Researcher: A lone tyrosine, the only aromatic side chain at this site, sits on a helix among valines and glutamates. The target is a DUF5615 family PIN-like protein from an uncultured Jannaschia species, possibly just one domain of it.

The target sequence is: MKLLFDQNLGHRLPLRLADLFPGSTQVRLIDLDRAPDTDIWENAAQEGFAIATRDVDLAEIATLRGAPPLVVWLRGGNSSTAAVEAALRARYVDIVAAEESGAACVEVWW

The binder is a nanobody, and its starting sequence is: QVQLVETGGGLVQPGGSLRLSCTASGFTISDKIMTWYRQAPGKQRELVAVITANGGTTNYTDSVRGRFTISRDNTKNMVYLQMNSLKPEDTAVYYCNVQGSKSWGQGTQVTVSS

Computed backbone of the complex, before any changes:
């Protein structure tokens, strides 16, 4: 399972999580950092990413359009790279289960 | 032929232990994230445990955390699931797999009953 991180998350997250989420990237690394949320959502669906984001607008798109892609909505207050990494590691099984069940969104709190 | 064979299931009393083994043939597991799933009758298959390729990270579904331990031996091309403090709700067919694969082996039956 691979993640597309939005531009507001640490650009080193794909590398730091490569053991659990190989093939992950960030929107800036694929020239989508200035794209509308709908273009990001469509690219993720086409390329087989789940989207990792703190943005409610992407979670809202997921609610309206359904899976794929799964949106992993990061709802913790601490947005440091280390906190986000720890949260994604802790919830890995739940995130995979959400994708396998065809869920549109999974909320990750910390 | 690419194959995963699960063994070590059986009948055990509540509170007992079992160790499941998974042997891969036709490919090497050394660069793969490996998983255990289970499927109880009438339920969907659920992810139970995961281990990274180098064995540095493991994770578990909440219902088994602290009771089950996934491990691997890349030199033998094998994955293991140590199951302790077994409960009746752990009764299922257990499968190992490569993360993301939709090809399943026969599995091994675990039955926890007094």
């Amino acid at each position: 399972m691979k993640l597309l991180f939005d531009q507001n998350l640490g650009h080193r997250l794909p590398l730091r999580l490569a053991d659990l989420f190989p093939g992950s990237t960030q929107v800036r690394l694929i020239d989508l950092d200035r794209a509308p949320d709908t273009d990001i959502w469509e690219n993720a669906a086409q390329e087989g990413f789940a989207i990792a984001t703190r943005d409610v607008d992407l979670a809202e798109i997921a609610t309206l359009r359904g899976a794929p892609p799964l949106v992993v909505w990061l709802r913790g207050g601490n947005s440091s790279t280390a906190a986000v990494e720890a949260a994604l590691r802790a919830r890995y099984v739940d995130i995979v289960a959400a994708e396998e069940s065809g869920a549109a969104c999974v909320e990750v709190w910390w | 032929q690419v194959q995963l064979v699960e063994t070590g299931g059986g009948l055990v009393q509540p509170g007992g232990s079992l160790r499941l083994s998974c042997t891969a043939s036709g490919f090497t597991i050394s660069d793969k994230i490996m998983t255990w799933y289970r499927q109880a009758p009438g339920k969907q298959r659920e992810l139970v445990a995961v281990i990274t390729a180098n064995g540095g990270t493991t994770n578990y579904t909440d219902s088994v955390r602290g009771r089950f331990t996934i491990s691997r031996d890349n030199t033998k091309n094998m994955v293991y699931l140590q199951m302790n403090s077994l409960k009746p709700e752990d009764t299922a067919v257990y499968y190992c797999n490569v993360q993301g694969s939709k090809s399943w082996g026969q599995g091994t039956q675990v039955t926890v009953s007094s």

How do the two meet?

Modeller: Every structure and outcome here comes from prediction, with no affinity measured. Numbering runs sequentially along each chain and follows no antibody scheme. The tyrosine is the target's Y92, on a helical stretch with V93, V96, A97, E99 and E100. The target's D19 and L20 lie in another helix, and its M1 and P22 are in loops.

The binder's CDR1 and CDR2 cover D19, L20, P22 and Y92. From its framework, L47 rests against V93 and V96, while Y37 hydrogen-bonds to E100. Each trial starts from the best design so far, the parent sequence, and is compared with it.

Researcher: The first trial changes I to G at position 33, in the binder's CDR1. What happens?

Modeller: The modelled interaction gets much weaker. I33 lies against the target's L20 and P22, and with glycine the binder has no reliable placement. Removing the side chain probably leaves that nonpolar patch uncovered, and may loosen the loop too. The parent sequence stays.

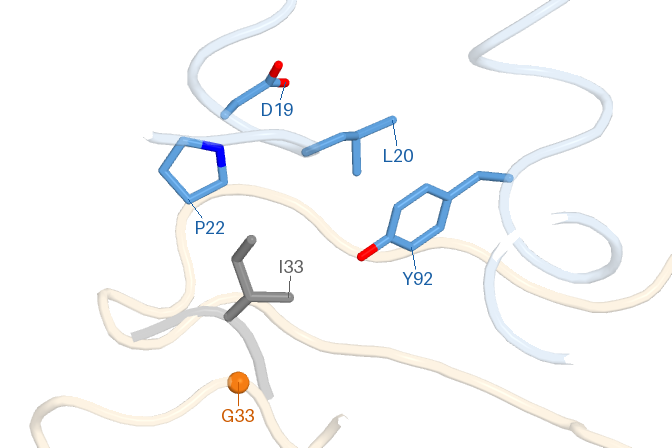
I to G at binder position 33 near the target's D19, L20, P22 and Y92, with the old side chain in gray, the new in orange and target residues in blue. Only one of the repeated predictions is pictured each time, with dashes for its possible hydrogen bonds; a bond that most other predictions lack is treated as absent in the text.

Researcher: What about T to I at position 52 together with T to S at position 57, both in CDR2?

Modeller: That pair makes the modelled interaction far weaker. In the parent sequence, T52 touches the target's D19 and L20, while T57 hydrogen-bonds to D19 and R89 and leans on L20. The variant settles into no trustworthy arrangement. Serine keeps a hydroxyl but lacks threonine's methyl, and isoleucine trades a hydroxyl for bulk. This trial cannot separate their effects, and neither is kept.

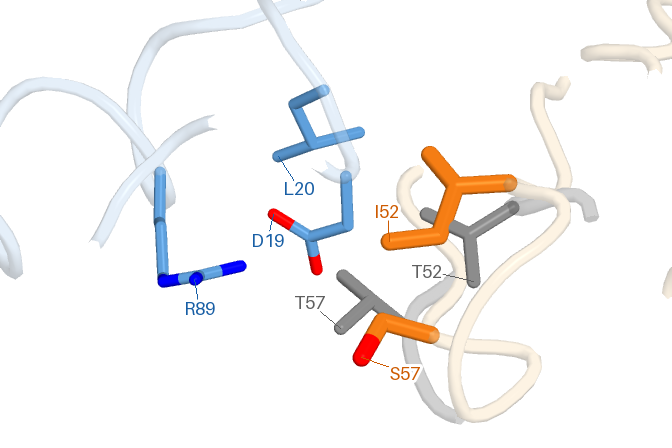
T to I at position 52 and T to S at position 57, laid onto the earlier pose beside the target's D19, L20 and R89.

Researcher: In CDR3, how does Q to R at position 99 fare?

Modeller: The modelled interaction gets stronger. The binder's Q99 makes a hydrogen bond to the backbone of the target's M1. Arginine instead forms salt bridges with the target's E99 and E100, hydrogen-bonds to Y92 and lies along V96. It seems to suit this surface because its positive tip complements the glutamates while its carbon stem covers the valine. R99 joins the parent sequence.

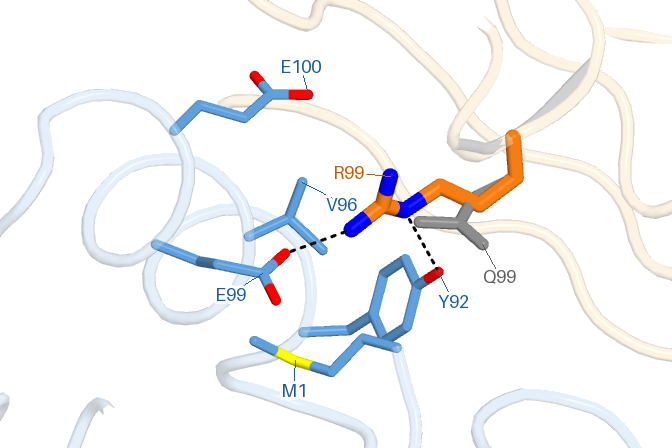
Q to R at position 99, with the target's M1, Y92, V96, E99 and E100.

Researcher: And R to A at position 99?

Modeller: A much weaker modelled interaction results, with no dependable docking. Alanine's methyl cannot reproduce the binder arginine's salt bridges, its hydrogen bond to Y92 or its reach to V96. That suggests the long, polar side chain helps hold the complex in place, and R99 stays.

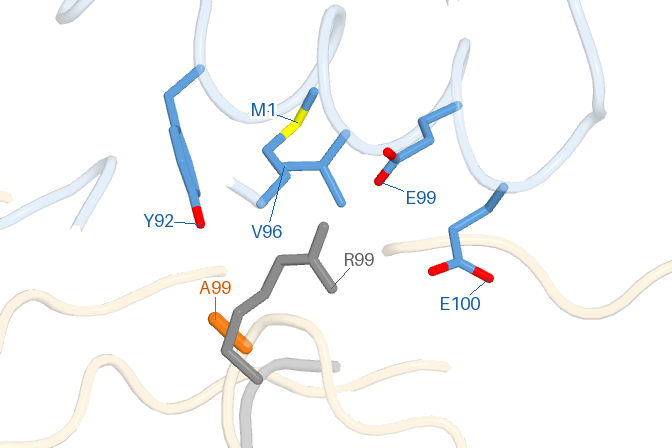
R to A at position 99, with the target's M1, Y92, V96, E99 and E100.

Researcher: Back in CDR1, what comes of I to R at position 33?

Modeller: This strengthens the modelled interaction. Where isoleucine touches the target's L20 and P22, arginine lies against V96 and makes salt bridges to E99 and E100. The binder's L47 also picks up A97, its V50 picks up V96, and its N59 meets Y92.

There are losses, as the binder's T52 draws away from D19 and L20 and its T57 gives up the hydrogen bond to D19. The charge pairing and added contact along the Y92 helix apparently outweigh them. R33 is carried forward.

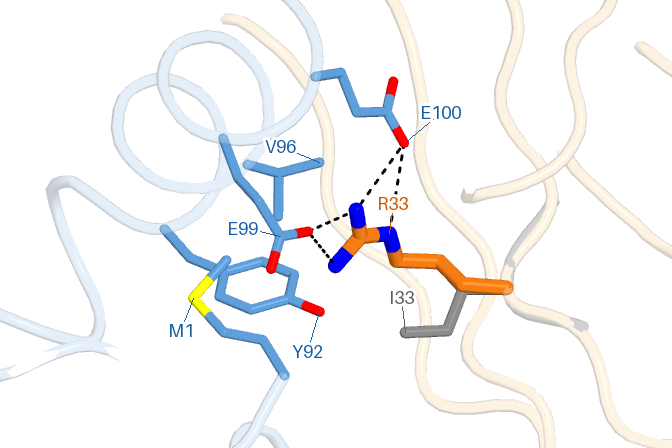
I to R at position 33, with the old binder laid onto the new pose and the target's M1, Y92, V96, E99 and E100 drawn.

Researcher: Suppose R to F at position 33 comes with T to M at position 57.

Modeller: Then the modelled interaction weakens sharply. Phenylalanine touches the target's L20, giving up arginine's contacts with V96, E99 and E100. Methionine rests on L20, as threonine does. The binder's L47 loses A97 and its V50 loses V96. Its N59 gains hydrogen bonds to the backbone of R89 and A90, but its D62 comes close to the target's D94, which carries the same charge.

The lost salt bridges are a plausible cause, though the methionine may contribute. Both changes are dropped.

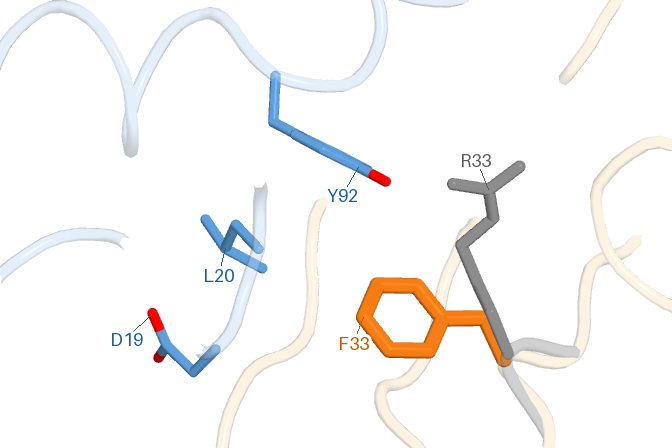
R to F at position 33, with the old binder laid onto the new pose and the target's D19, L20 and Y92 drawn.

Researcher: Within CDR2, what do V to I at position 50 and G to P at position 55 do?

Modeller: Together they give a stronger modelled interaction. The binder's V50 touches the target's Y92 and V96, and isoleucine, one carbon larger, reaches V93 as well, while the binder's N59 loses contact with that valine. At position 55, neither glycine nor proline touches the target consistently in this comparison.

Isoleucine may fill the hydrophobic surface better, and proline may stiffen the loop, but neither can be credited alone. Both enter the parent sequence.

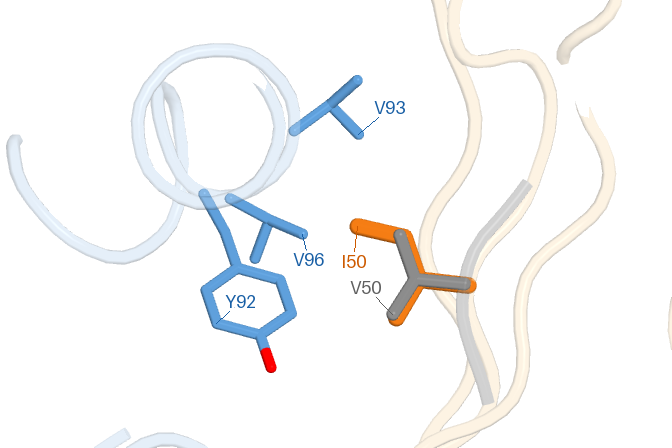
V to I at position 50, with the target's Y92, V93 and V96.

Researcher: Further along CDR2, what about N to L at position 59?

Modeller: The modelled interaction gets weaker. Asparagine and leucine both rest against the target's Y92, so the contacts don't explain the difference. N59 is retained.

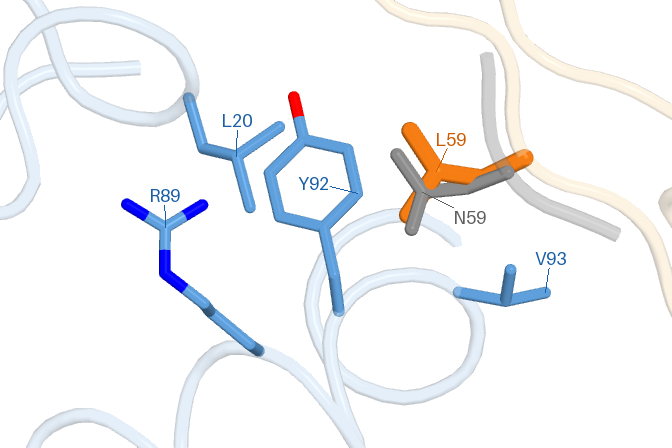
N to L at position 59, with the target's L20, R89, Y92 and V93.

Researcher: How does R to L at position 33 turn out?

Modeller: The modelled interaction is far weaker, and the binder shifts on the target. Leucine touches the target's L20 in place of V96, and the salt bridges to E99 and E100 vanish. The binder's I50 loses V93 and V96, and its L47 loses A97. New contacts from its T52 to L20, and from its N59 to V93 and the backbone of R89, do not compensate.

Isoleucine, phenylalanine and leucine at position 33 all go to L20. Arginine's attraction to the glutamates may be what seats the binder against the Y92 helix, and it stays.

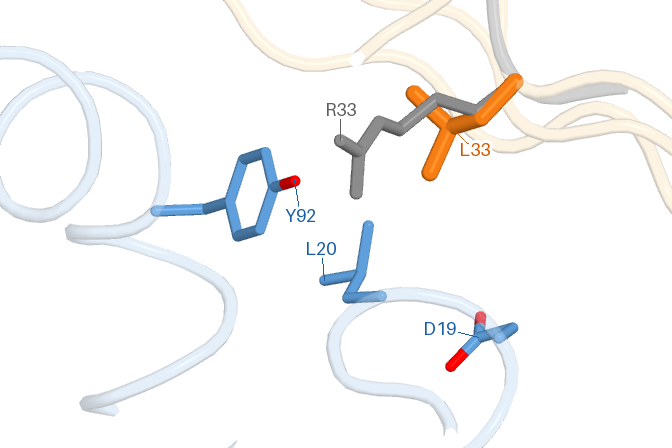
R to L at position 33, with the old binder laid onto the new pose and the target's D19, L20 and Y92 drawn.

Researcher: What does T to I at position 52 do by itself?

Modeller: It makes the modelled interaction stronger. In this parent sequence, the binder's T52 only grazes the target's D19, L20 and Y92. Isoleucine settles against L20 and P22, the nonpolar patch that I33 covers in the starting design. The binder's T57 leaves L20 to lie against D19 and hydrogen-bond to its backbone, and R33 fits more closely against E100.

The same change is part of the much weaker pair in the second trial, where it comes with S57 and position 33 still holds isoleucine. Either difference could matter, so a poor result for a pair need not rule out each member. I52 is kept.

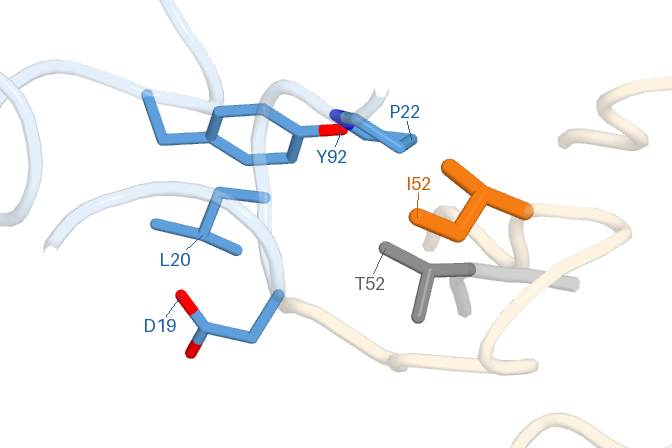
T to I at position 52, with the target's D19, L20, P22 and Y92.

Researcher: And N to H at position 54, in the same loop?

Modeller: The modelled interaction is essentially unchanged. Both side chains merely brush the target's P22, so this binder position probably lies too far out for the change to matter. The parent sequence keeps N54.

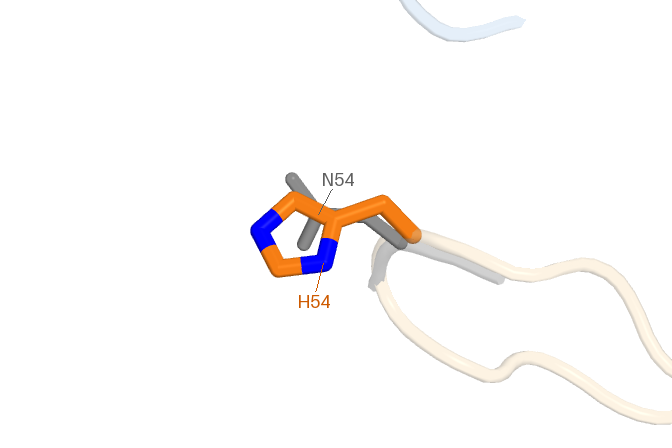
N to H at position 54, with no target residue close enough to be drawn.

Researcher: In CDR1, what follows from R to K at position 33 plus T to R at position 35?

Modeller: The modelled interaction becomes much weaker, and the binder's placement is uncertain. In the parent sequence, R33 engages the target's V96, E99 and E100, while T35 hardly reaches E100. Lysine keeps the charge but lacks arginine's broad hydrogen-bonding tip, and an arginine at position 35 may crowd its neighbours. Either could be responsible, but extra positive charge evidently isn't enough. Neither change is adopted.

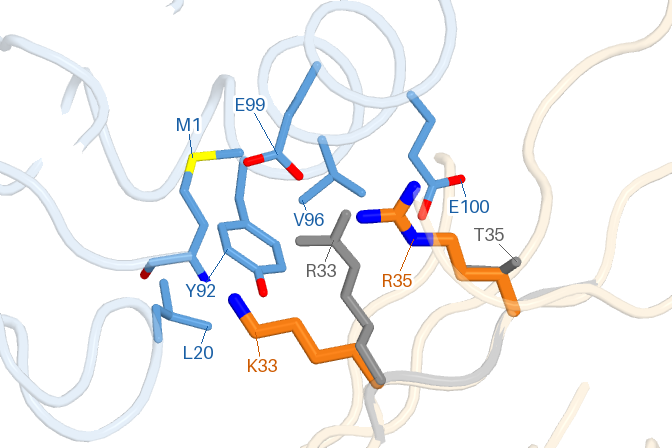
R to K at position 33 and T to R at position 35, laid onto the earlier pose beside the target's M1, L20, Y92, V96, E99 and E100.

Researcher: What is the effect of I to K at position 50?

Modeller: It greatly weakens the modelled interaction, leaving no convincing complex. The binder's I50 sits against the target's Y92, V93 and V96. Lysine would probably bury a charge among those uncharged side chains, which is costly without a partner. I50 remains.

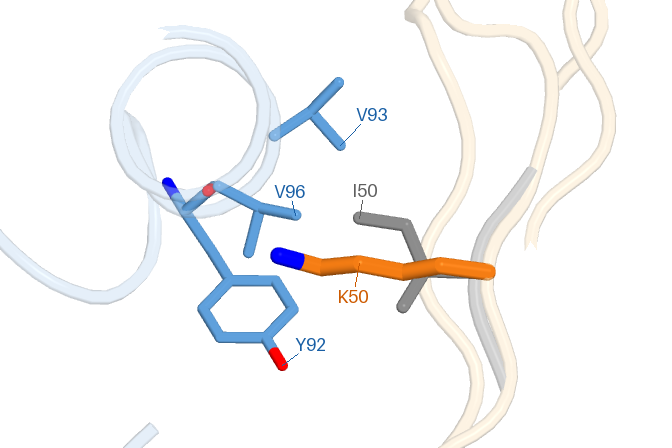
I to K at position 50, laid onto the earlier pose beside the target's Y92, V93 and V96.

Researcher: How about T to R at position 35 with R to M at position 99?

Modeller: With those, the modelled interaction is far weaker and no reliable arrangement emerges. In this parent sequence, the binder's R99 makes a salt bridge to the target's E99, which neutral methionine cannot form. An arginine at position 35, on the fringe of E100, does not make up for it and may itself be harmful. Both changes are discarded.

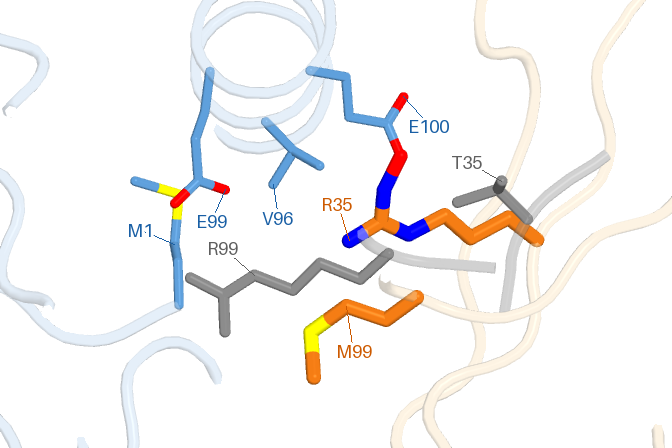
R to M at position 99 and T to R at position 35, with the target's M1, V96, E99 and E100.

Researcher: What happens with R to N at position 33?

Modeller: The modelled interaction gets much weaker, with no well-defined position for the binder. Asparagine is polar but short and neutral, so it cannot make salt bridges to the target's E99 and E100 and is unlikely to cover V96 as arginine does. Polarity alone appears insufficient, and R33 stays.

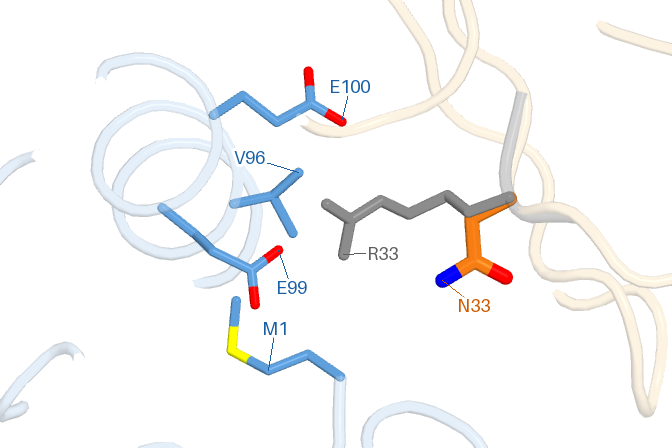
R to N at position 33, laid onto the earlier pose beside the target's M1, V96, E99 and E100.

Researcher: And T to K at position 57 combined with R to F at position 99?

Modeller: That combination leaves the modelled interaction far weaker, without a credible docking. The binder's T57 fits against the target's D19 and hydrogen-bonds to its backbone, a close fit that long, flexible lysine may not reproduce despite its complementary charge. Phenylalanine cannot replace R99's salt bridge to the target's E99. Their shares of the loss are unknown, and the parent sequence stands.

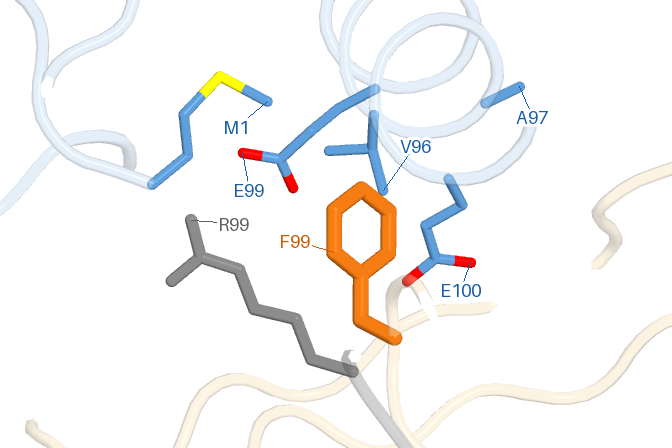
R to F at position 99, laid onto the earlier pose beside the target's M1, V96, A97, E99 and E100.

Researcher: Which design comes out best overall?

Modeller: The one from the tenth trial, carrying R33, I50, I52, P55 and R99. Its modelled interaction is much stronger than the starting design's, and its interface is predicted with confidence. In that complex, P55 also rests against the target's D19 and P22.

Its sequence is: QVQLVETGGGLVQPGGSLRLSCTASGFTISDKRMTWYRQAPGKQRELVAIIIANPGTTNYTDSVRGRFTISRDNTKNMVYLQMNSLKPEDTAVYYCNVRGSKSWGQGTQVTVSS

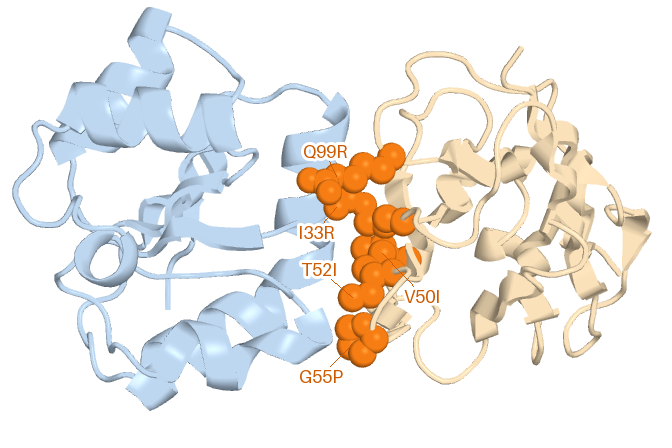
The whole final complex, with the target in pale blue, the binder in pale orange and the side chains that differ from the start as orange spheres.

Researcher: So what does this target want from a binder?

Modeller: The predictions favor arginines at binder positions 33 and 99, facing the target's acidic E99 and E100. They favor branched hydrophobic side chains on the nonpolar surfaces, with I50 against Y92, V93 and V96, and I52 against L20 and P22.

Around those, the best design keeps T57 at the backbone of D19 and N59 beside Y92 and V93. Its framework L47 covers V93, V96 and A97, and Y37 hydrogen-bonds to E100, though neither is varied here.

The predictions argue against replacing either arginine with a neutral residue, putting lysine at position 50, or using leucine at position 59. Arginine at position 35 and replacements for T57 also call for caution, although they appear only alongside other changes.